Residue replacements in a minibinder against RimI

The target is the ribosomal protein S18 acetylase RimI from Microlunatus.

Target sequence: MPDLTLARVTYADPDARTLTEEVQAYYREIYGGPDDSPLTEAELTPPTGLFLLARLDDEPVGMAGWRRIEPVDALGGTRPAEVRRMYTRPAARHRGVARALLHELERTATAYGADVMVLSTGGVQADAVAFYRACGYTDVPPFGHWAGSPGIVCLARRLTS

Starting binder sequence: MKRELTEEQLKKALKEAKKFFKDFPNYKGEGEVVVVLGDDPDYTNYLYLRFEKTEKGPKLLDIYQHREKKQ

This is the structural model for those sequences.
């Protein structure tokens, strides 16, 4: 079986750019437009953020990052990190790529002092919602750029107890 | 079940660590590459390869293994 590697990269990494364009094309199809919520390379840079690229052998197959954000109403946490740009190529799905990415995001965010991981996703992305819930994420009040959008689902998990 | 890190896995991890230090030239901490071994039916095994930046490129400091029960 091919081995999965997770490497810390810049958000400007050429392979990360390619994967970002893929997921933005998908969002154009399902939402009628891209995800244009603000996100900068600096926000996904240590120690207040991190960005990961997943490869099966030499092939980029997924990505995800976290950034520290201002506190939101999430499970009593006061030092949240937010998942951004979680994406797995369709051909690599069901191989544990998203779980491995999420596990590594949680581990690293905890090491950098976060106490809760949060995210938002459109409720029409039922597979994404089910994935996070299976990973122990629970619903929290809407927050962030998309908080007023119909159908938004916001989820969180405590990182330290 | 324990897995050995192959020469090819180490070579790929060194390439990624070298890229990391090049991309973050002012970063003073350790680099890290994770190799995820998923062929165990009951566990996912994470190998954490830690790297130090040196004049001659990344130097592998240590390998930690963590395993997680599959759900």
């Amino acid at each position: 079986m091919p081995d999965l590697t997770l490497a810390r990269v810049t958000y400007a990494d050429p392979d990360a750019r390619t994967l970002t364009e893929e997921v933005q094309a998908y969002y154009r199809e399902i939402y009628g437009g891209p995800d244009d919520s603000p996100l900068t390379e600096a926000e996904l840079t240590p120690p207040t953020g991190l960005f990961l690229l997943a490869r099966l052998d030499d092939e980029p197959v997924g990505m995800a990052g976290w950034r520290r954000i201002e506190p939101v109403d999430a499970l009593g946490g006061t030092r949240p990190a937010e998942v951004r740009r979680m994406y797995t190529r369709p051909a690599a799905r069901h191989r544990g790529v998203a779980r491995a990415l999420l596990h590594e995001l949680e581990r690293t965010a905890t090491a950098y002092g976060a106490d809760v991981m949060v995210l938002s996703t459109g409720g029409v992305q039922a597979d994404a919602v089910a994935f996070y819930r299976a990973c122990g994420y629970t619903d929290v009040p809407p927050f962030g750029h998309w908080a007023g959008s119909p159908g938004i689902v916001c989820l969180a998990r405590r990182l330290t107890s | 079940m324990k897995r050995e890190l192959t020469e090819e896995q180490l070579k790929k991890a060194l390439k990624e660590a070298k890229k990391f230090f090049k991309d973050f030239p002012n970063y003073k901490g350790e680099g890290e590459v994770v190799v995820v071994l998923g062929d165990d039916p009951d566990y996912t095994n994470y190998l954490y390869l830690r790297f130090e930046k040196t004049e001659k490129g990344p130097k592998l400091l240590d390998i930690y293994q963590h395993r997680e029960k599959k759900q």

All structures and binding outcomes described here are computed predictions, and none comes from an experiment.

Round 1 replaces Q to L at position 9 and E to R at position 32 of the binder. Predicted binding is much weaker, and the complex has no reliable arrangement. Q9 originally hydrogen bonds to target D3, which a leucine side chain cannot do. E32 forms salt bridges with target R8 and R107, although it also lies near the acidic E104. An arginine there would plausibly be repelled by both former partners, but either replacement could be responsible.

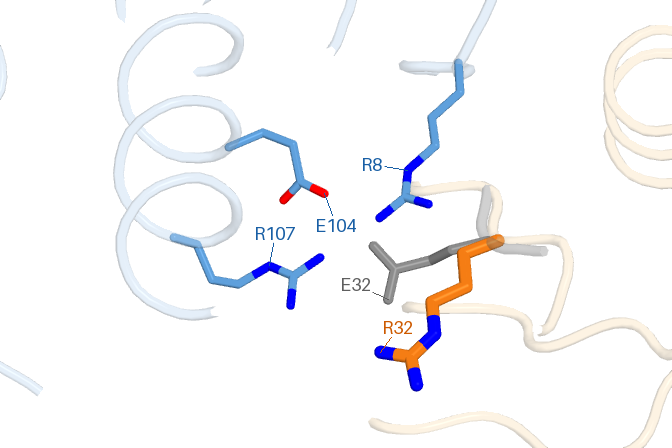
E to R at position 32 near target R8, E104 and R107, with the old side chain gray, the new one orange and target residues blue. These views use one predicted model apiece and draw its polar contacts as dashes; a bond that most other predictions lack is treated as absent in the text.

Round 2, again from the starting design, makes E to Y at position 30, G to I at position 31 and L to V at position 49. Predicted binding is stronger, and all three are carried forward. I31 brushes target R8, where glycine had no lasting contact, while positions 30 and 49 remain free of steady contacts. Binder D23 loses an unfavorable approach to target D13, and binder E32 loses its salt bridge with R8. Isoleucine may suit this strand better than flexible glycine, though its contribution is not isolated.

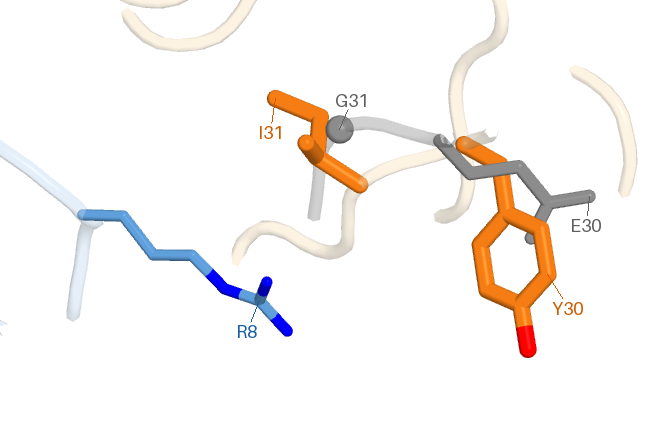
G to I at position 31 and E to Y at position 30, with target R8.

Round 3 combines Q to N at position 9, V to I at position 33 and Y to H at position 46, and predicted binding is far weaker than for the best design so far. No dependable complex is modelled. Beforehand, Q9 hydrogen bonds to target D3, V33 grazes target T5 and L6, and Y46 rests on the target helix at A100 and H103. A shorter amide and a smaller, more polar ring could each loosen the fit.

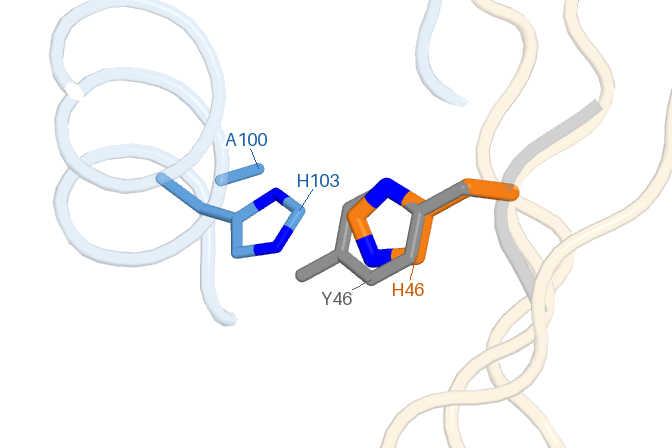
Y to H at position 46, with target A100 and H103.

Round 4 makes only V to E at position 34. Predicted binding becomes much weaker, with no well-defined placement of the binder. V34 pairs its backbone with target L6, joining a binder strand to a target strand, and its side chain lies against L6 and E104. Glutamate probably fails because it puts a negative charge against a leucine and beside another acid.

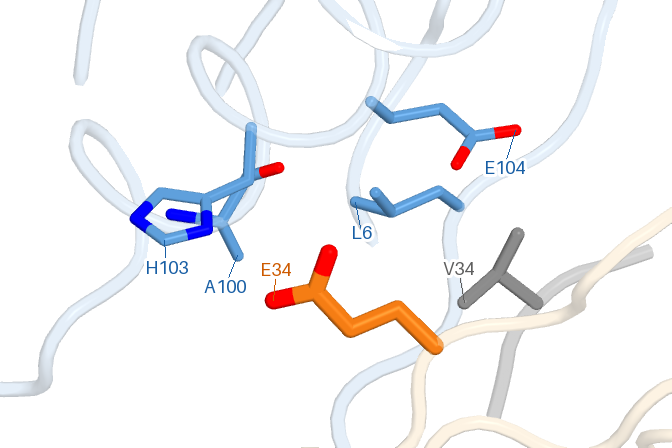
V to E at position 34, with target L6, A100, H103 and E104.

Round 5 introduces V to N at position 33, V to H at position 36 and L to Q at position 37. The result is far weaker predicted binding and no trustworthy docking. V36 normally continues the strand pairing through a backbone hydrogen bond with target L4 and nestles against L4 and L6. Binder V33 and L37 make only glancing contacts. Histidine seems poorly suited to this leucine surface, but the whole stretch becomes more polar at once.

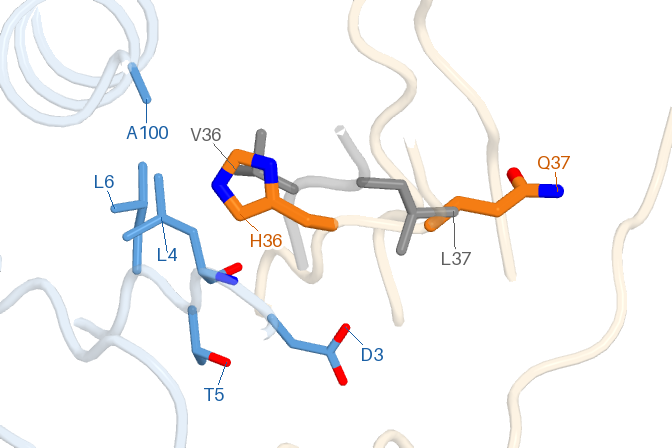
V to H at position 36 and L to Q at position 37, laid onto the earlier design's pose, with target D3, L4, T5, L6 and A100.

In round 6 the replacements are I to F at position 31, G to N at position 38 and Y to E at position 48. Predicted binding is much weaker. F31 presses more fully against target R8, and N38 skims target M1 as glycine did. E48 keeps the tyrosine's contact with target R107 and adds a salt bridge to it, but sits close to target E104. Binder F24 also comes away from target V9. Repulsion from E104 may offset the new bridge, although no single cause is established.

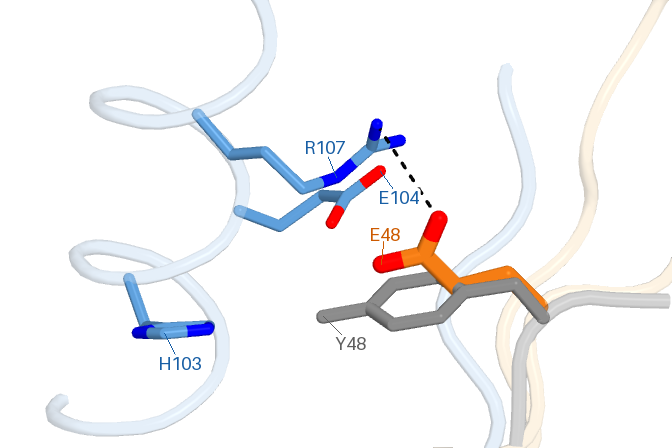
Y to E at position 48, with target H103, E104 and R107.

Round 7 changes L to I at position 47, giving stronger predicted binding, and the replacement is kept. Neither side chain makes steady contact with the target, but binder I31 now settles against target R8. Isoleucine branches close to the backbone and generally favors strands, so it may help indirectly by steadying the binder's sheet.

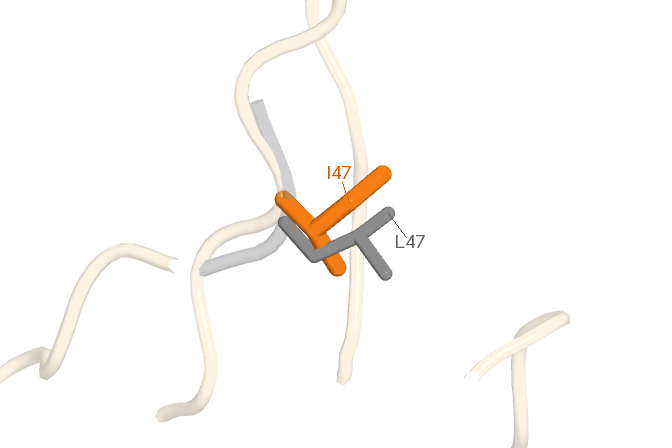
L to I at position 47, with no target residue close enough to be drawn.

Round 8 pairs F to I at position 24 with E to S at position 68. Binding is predicted to be far weaker. The F24 ring spans target V9, T10 and T45, whereas isoleucine reaches only T10. Nearby, binder Y27 loses its contact with target P46 and its hydrogen bond to target Y112. S68 gives up the glutamate's salt bridge with target R99 and only brushes H103. Separate parts of the interface are thus reduced together, and either could matter.

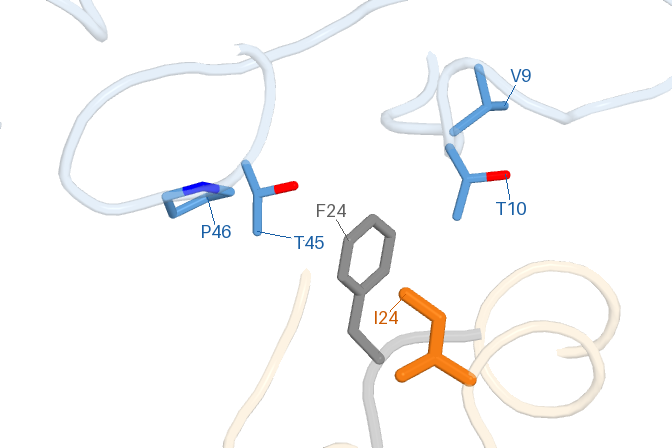
F to I at position 24, with target V9, T10, T45 and P46.

Round 9 makes E to Q at position 32 alone, and predicted binding is weaker. Glutamine has nearly the shape of glutamate, but the salt bridge with target R107 gives way to faint contacts with R107 and E104. Binder D23, F24 and Y27 also lose some packing, while binder K12 and K15 gain salt bridges with target D3 and D58. The negative charge itself appears useful here, consistent with round 1.

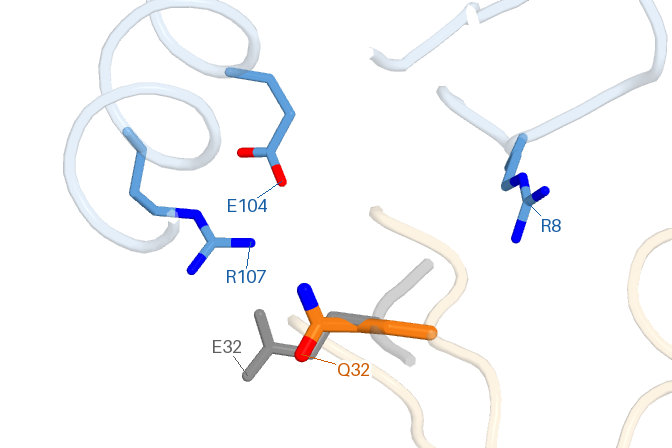
E to Q at position 32, with target R8, E104 and R107.

Round 10 brings together Q to M at position 9, F to V at position 24 and G to N at position 38. Predicted binding is essentially unchanged, and the best design so far is retained. M9 lies against target D3 without the hydrogen bond, V24 only grazes target T10, and N38 lightly meets target R95 and G96. Binder Y27 again loses its hold on target P46 and Y112. The contacts do not explain why these losses are tolerated, but the ring at position 24 is evidently dispensable in this combination.

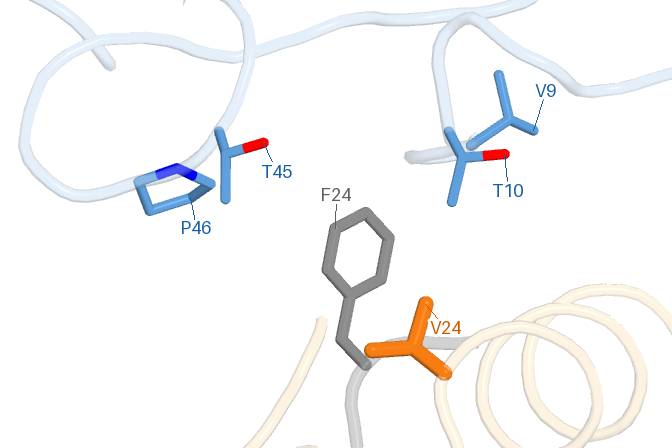
F to V at position 24, with target V9, T10, T45 and P46.

With Q to N at position 9 and V to L at position 35, round 11 gives weaker predicted binding. The shorter N9 hardly reaches target D3 and loses the hydrogen bond. L35 makes fuller contact with target T5 than valine did, but binder D23, F24 and Y27 slip from target T10, T45 and P46, respectively. Reach at position 9 may matter more than hydrogen bonding, since the longer methionine was tolerated, though neither was tried alone.

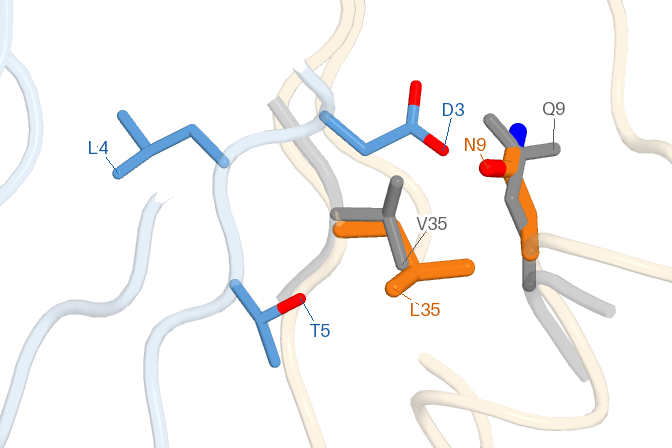
V to L at position 35 and Q to N at position 9, with target D3, L4 and T5.

Round 12 makes D to N at position 23, G to V at position 38 and Y to I at position 48. Predicted binding is weaker. N23 loses the aspartate's contact with target T10, and V38 has no steady partner. I48 still lies against target R107 but cannot supply the tyrosine's hydrogen bond to target H103. Binder K19 also exchanges its salt bridge with target D13 for an unfavorable approach to target R55. The cost may be spread over several of these changes.

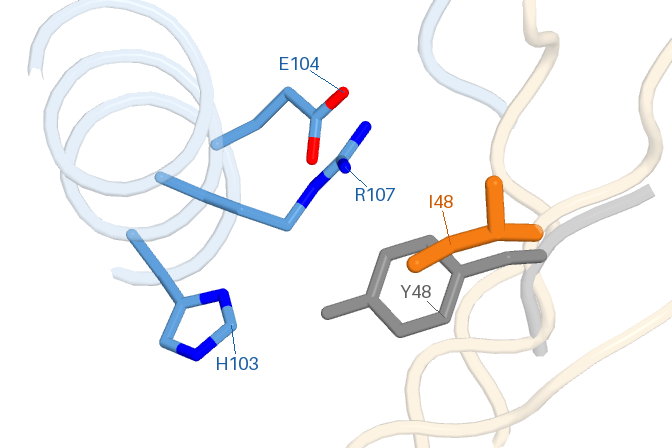
Y to I at position 48, with target H103, E104 and R107.

Round 13 tests K to E at position 12 with Y to F at position 46, and predicted binding is much weaker. K12 forms a salt bridge with target D57, whereas E12 places a negative charge near target D58. F46 preserves the packing on target A100 and H103. Charge reversal beside this acidic loop is the likelier cause, though a role for the missing tyrosine hydroxyl is not excluded.

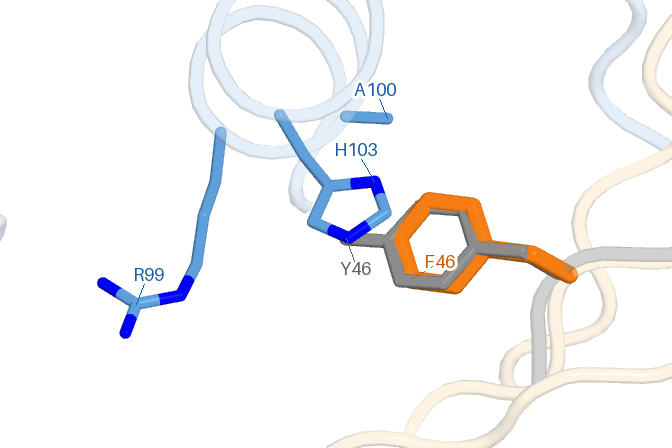
Y to F at position 46, with target R99, A100 and H103.

Round 14 shortens V to A at position 33. Weaker predicted binding follows. Both side chains only skim target L6, and binder Y27 even gains packing against target Y112, so the contacts do not account for the result. Valine may instead help support the strand that pairs with the target.

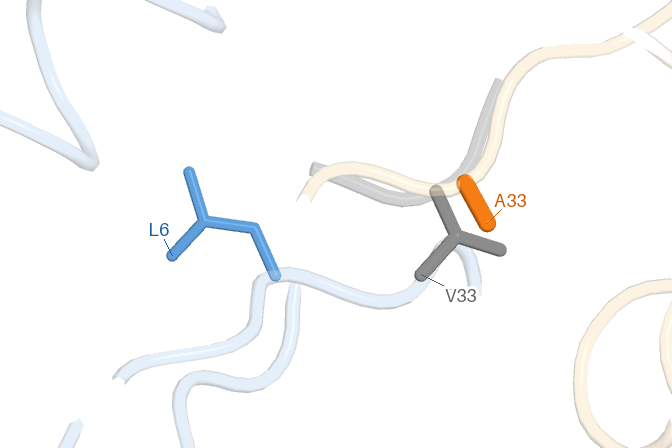
V to A at position 33, with target L6.

Round 15 makes I to Q at position 31 and V to I at position 34. Predicted binding is far weaker. Q31 retains only a light touch on target R8, while I34 keeps the backbone pairing with target L6 and the packing on L6 and E104. The binder shifts, however, so that its Q9 loses the hydrogen bond to target D3 and its E16 leaves target A7 and R55. Extra bulk at position 34 or poorer packing at position 31 could drive this movement.

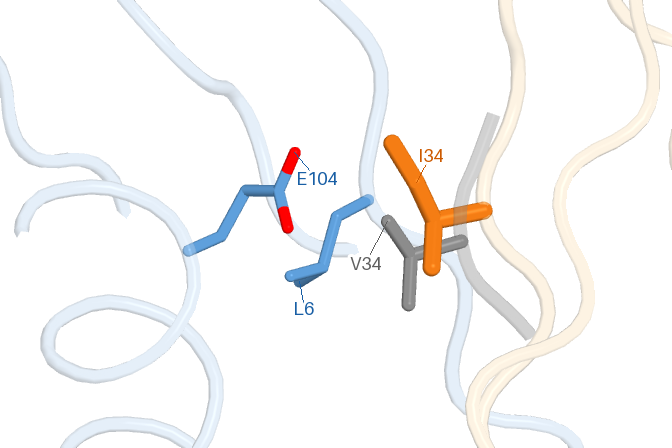
V to I at position 34, with target L6 and E104.

Round 16 changes only F to L at position 24, and predicted binding is much weaker, with no reliable complex. Leucine is also hydrophobic but may not reproduce the flat ring's fit over target V9, T10 and T45. Size alone is an insufficient explanation, because the smaller valine was tolerated in round 10, where the accompanying replacements may have compensated.

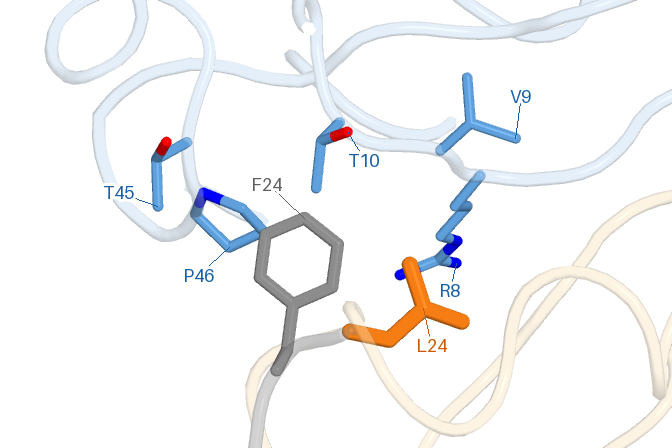
F to L at position 24, laid onto the earlier design's pose, with target R8, V9, T10, T45 and P46.

Round 17 combines K to M at position 12, Y to I at position 46 and Y to E at position 64. The predicted binding is far weaker. M12 touches target D57 but cannot form a salt bridge. I46 leaves target A100 and hardly meets H103, and E64 loses the tyrosine's slight contact with target R107. Binder V36 also lifts away from target L6 and A100. The lost charge and the lost ring at position 46 are both plausible contributors.

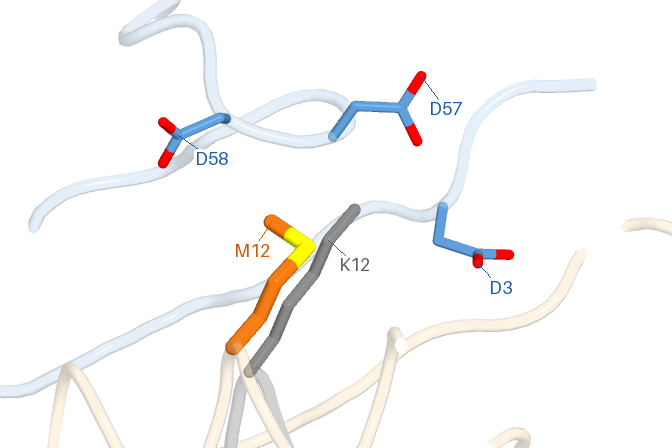
K to M at position 12, with target D3, D57 and D58.

Round 18 makes E to N at position 16 and N to T at position 45. Predicted binding is stronger, and both are kept. N16 stays against target A7 but gives up the salt bridge with target R55, and neither residue at binder position 45 has a steady target contact. Elsewhere, binder E32 regains its salt bridge with target R8, and binder Y64 hydrogen bonds to target R107. Threonine may stabilize its strand, or asparagine may let the binder seat better; their effects are not separated.

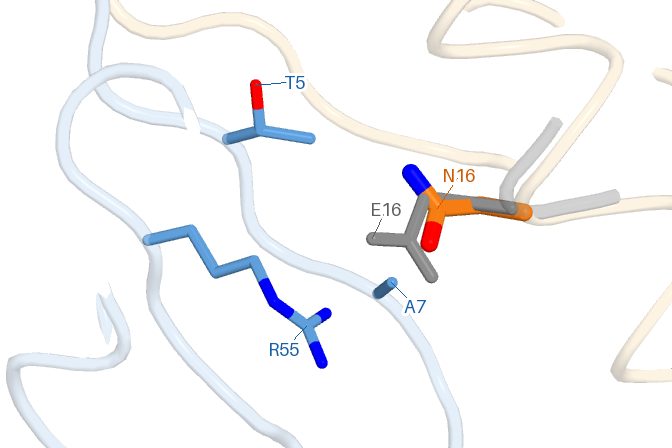
E to N at position 16, with target T5, A7 and R55.

The round 18 design is the best overall, with a confidently modelled interface and much stronger predicted binding than the start. It carries N16, Y30, I31, T45, I47 and V49.

Final binder sequence: MKRELTEEQLKKALKNAKKFFKDFPNYKGYIEVVVVLGDDPDYTTYIYVRFEKTEKGPKLLDIYQHREKKQ

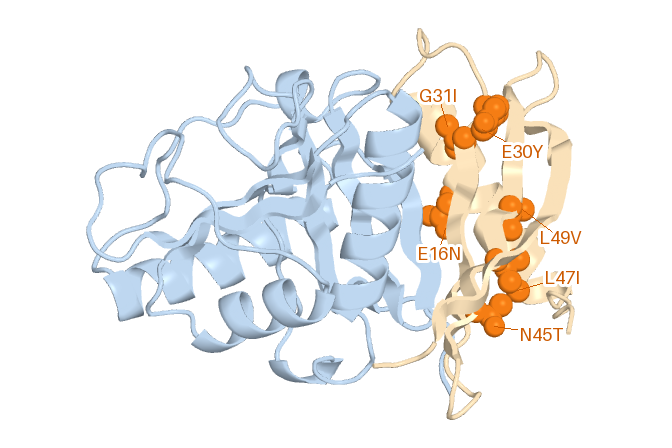
The whole final complex, with the target pale blue, the binder pale orange and side chains that differ from the start as orange spheres.

The predictions favor a binder strand that pairs with target L4 and L6, with compact valines at binder positions 34 and 36 and a hydrophobic I31 against target R8. Along the target helix, they favor E32 reaching target R107 and R8, an aromatic residue at position 46 over A100 and H103, tyrosines at positions 48 and 64 near H103 and R107, and E68 opposite R99. Binder F24 is the best-supported choice for the patch around target V9, T10, T45 and P46, with binder Y27 reaching Y112. The binder helix is best served by a long side chain at position 9 against target D3 and lysines at positions 12 and 19 facing the acidic loops, while the salt bridge to target R55 is dispensable. Several of these preferences rest on combined replacements or on contacts alone.

The predictions disfavor an acid at binder position 34, loss of the acid at position 32, leucine at position 24 and alanine at position 33, and probably also acids at positions 12 and 48. Strand-favoring residues without target contacts, such as I47, can strengthen predicted binding, whereas an added salt bridge does not guarantee a gain.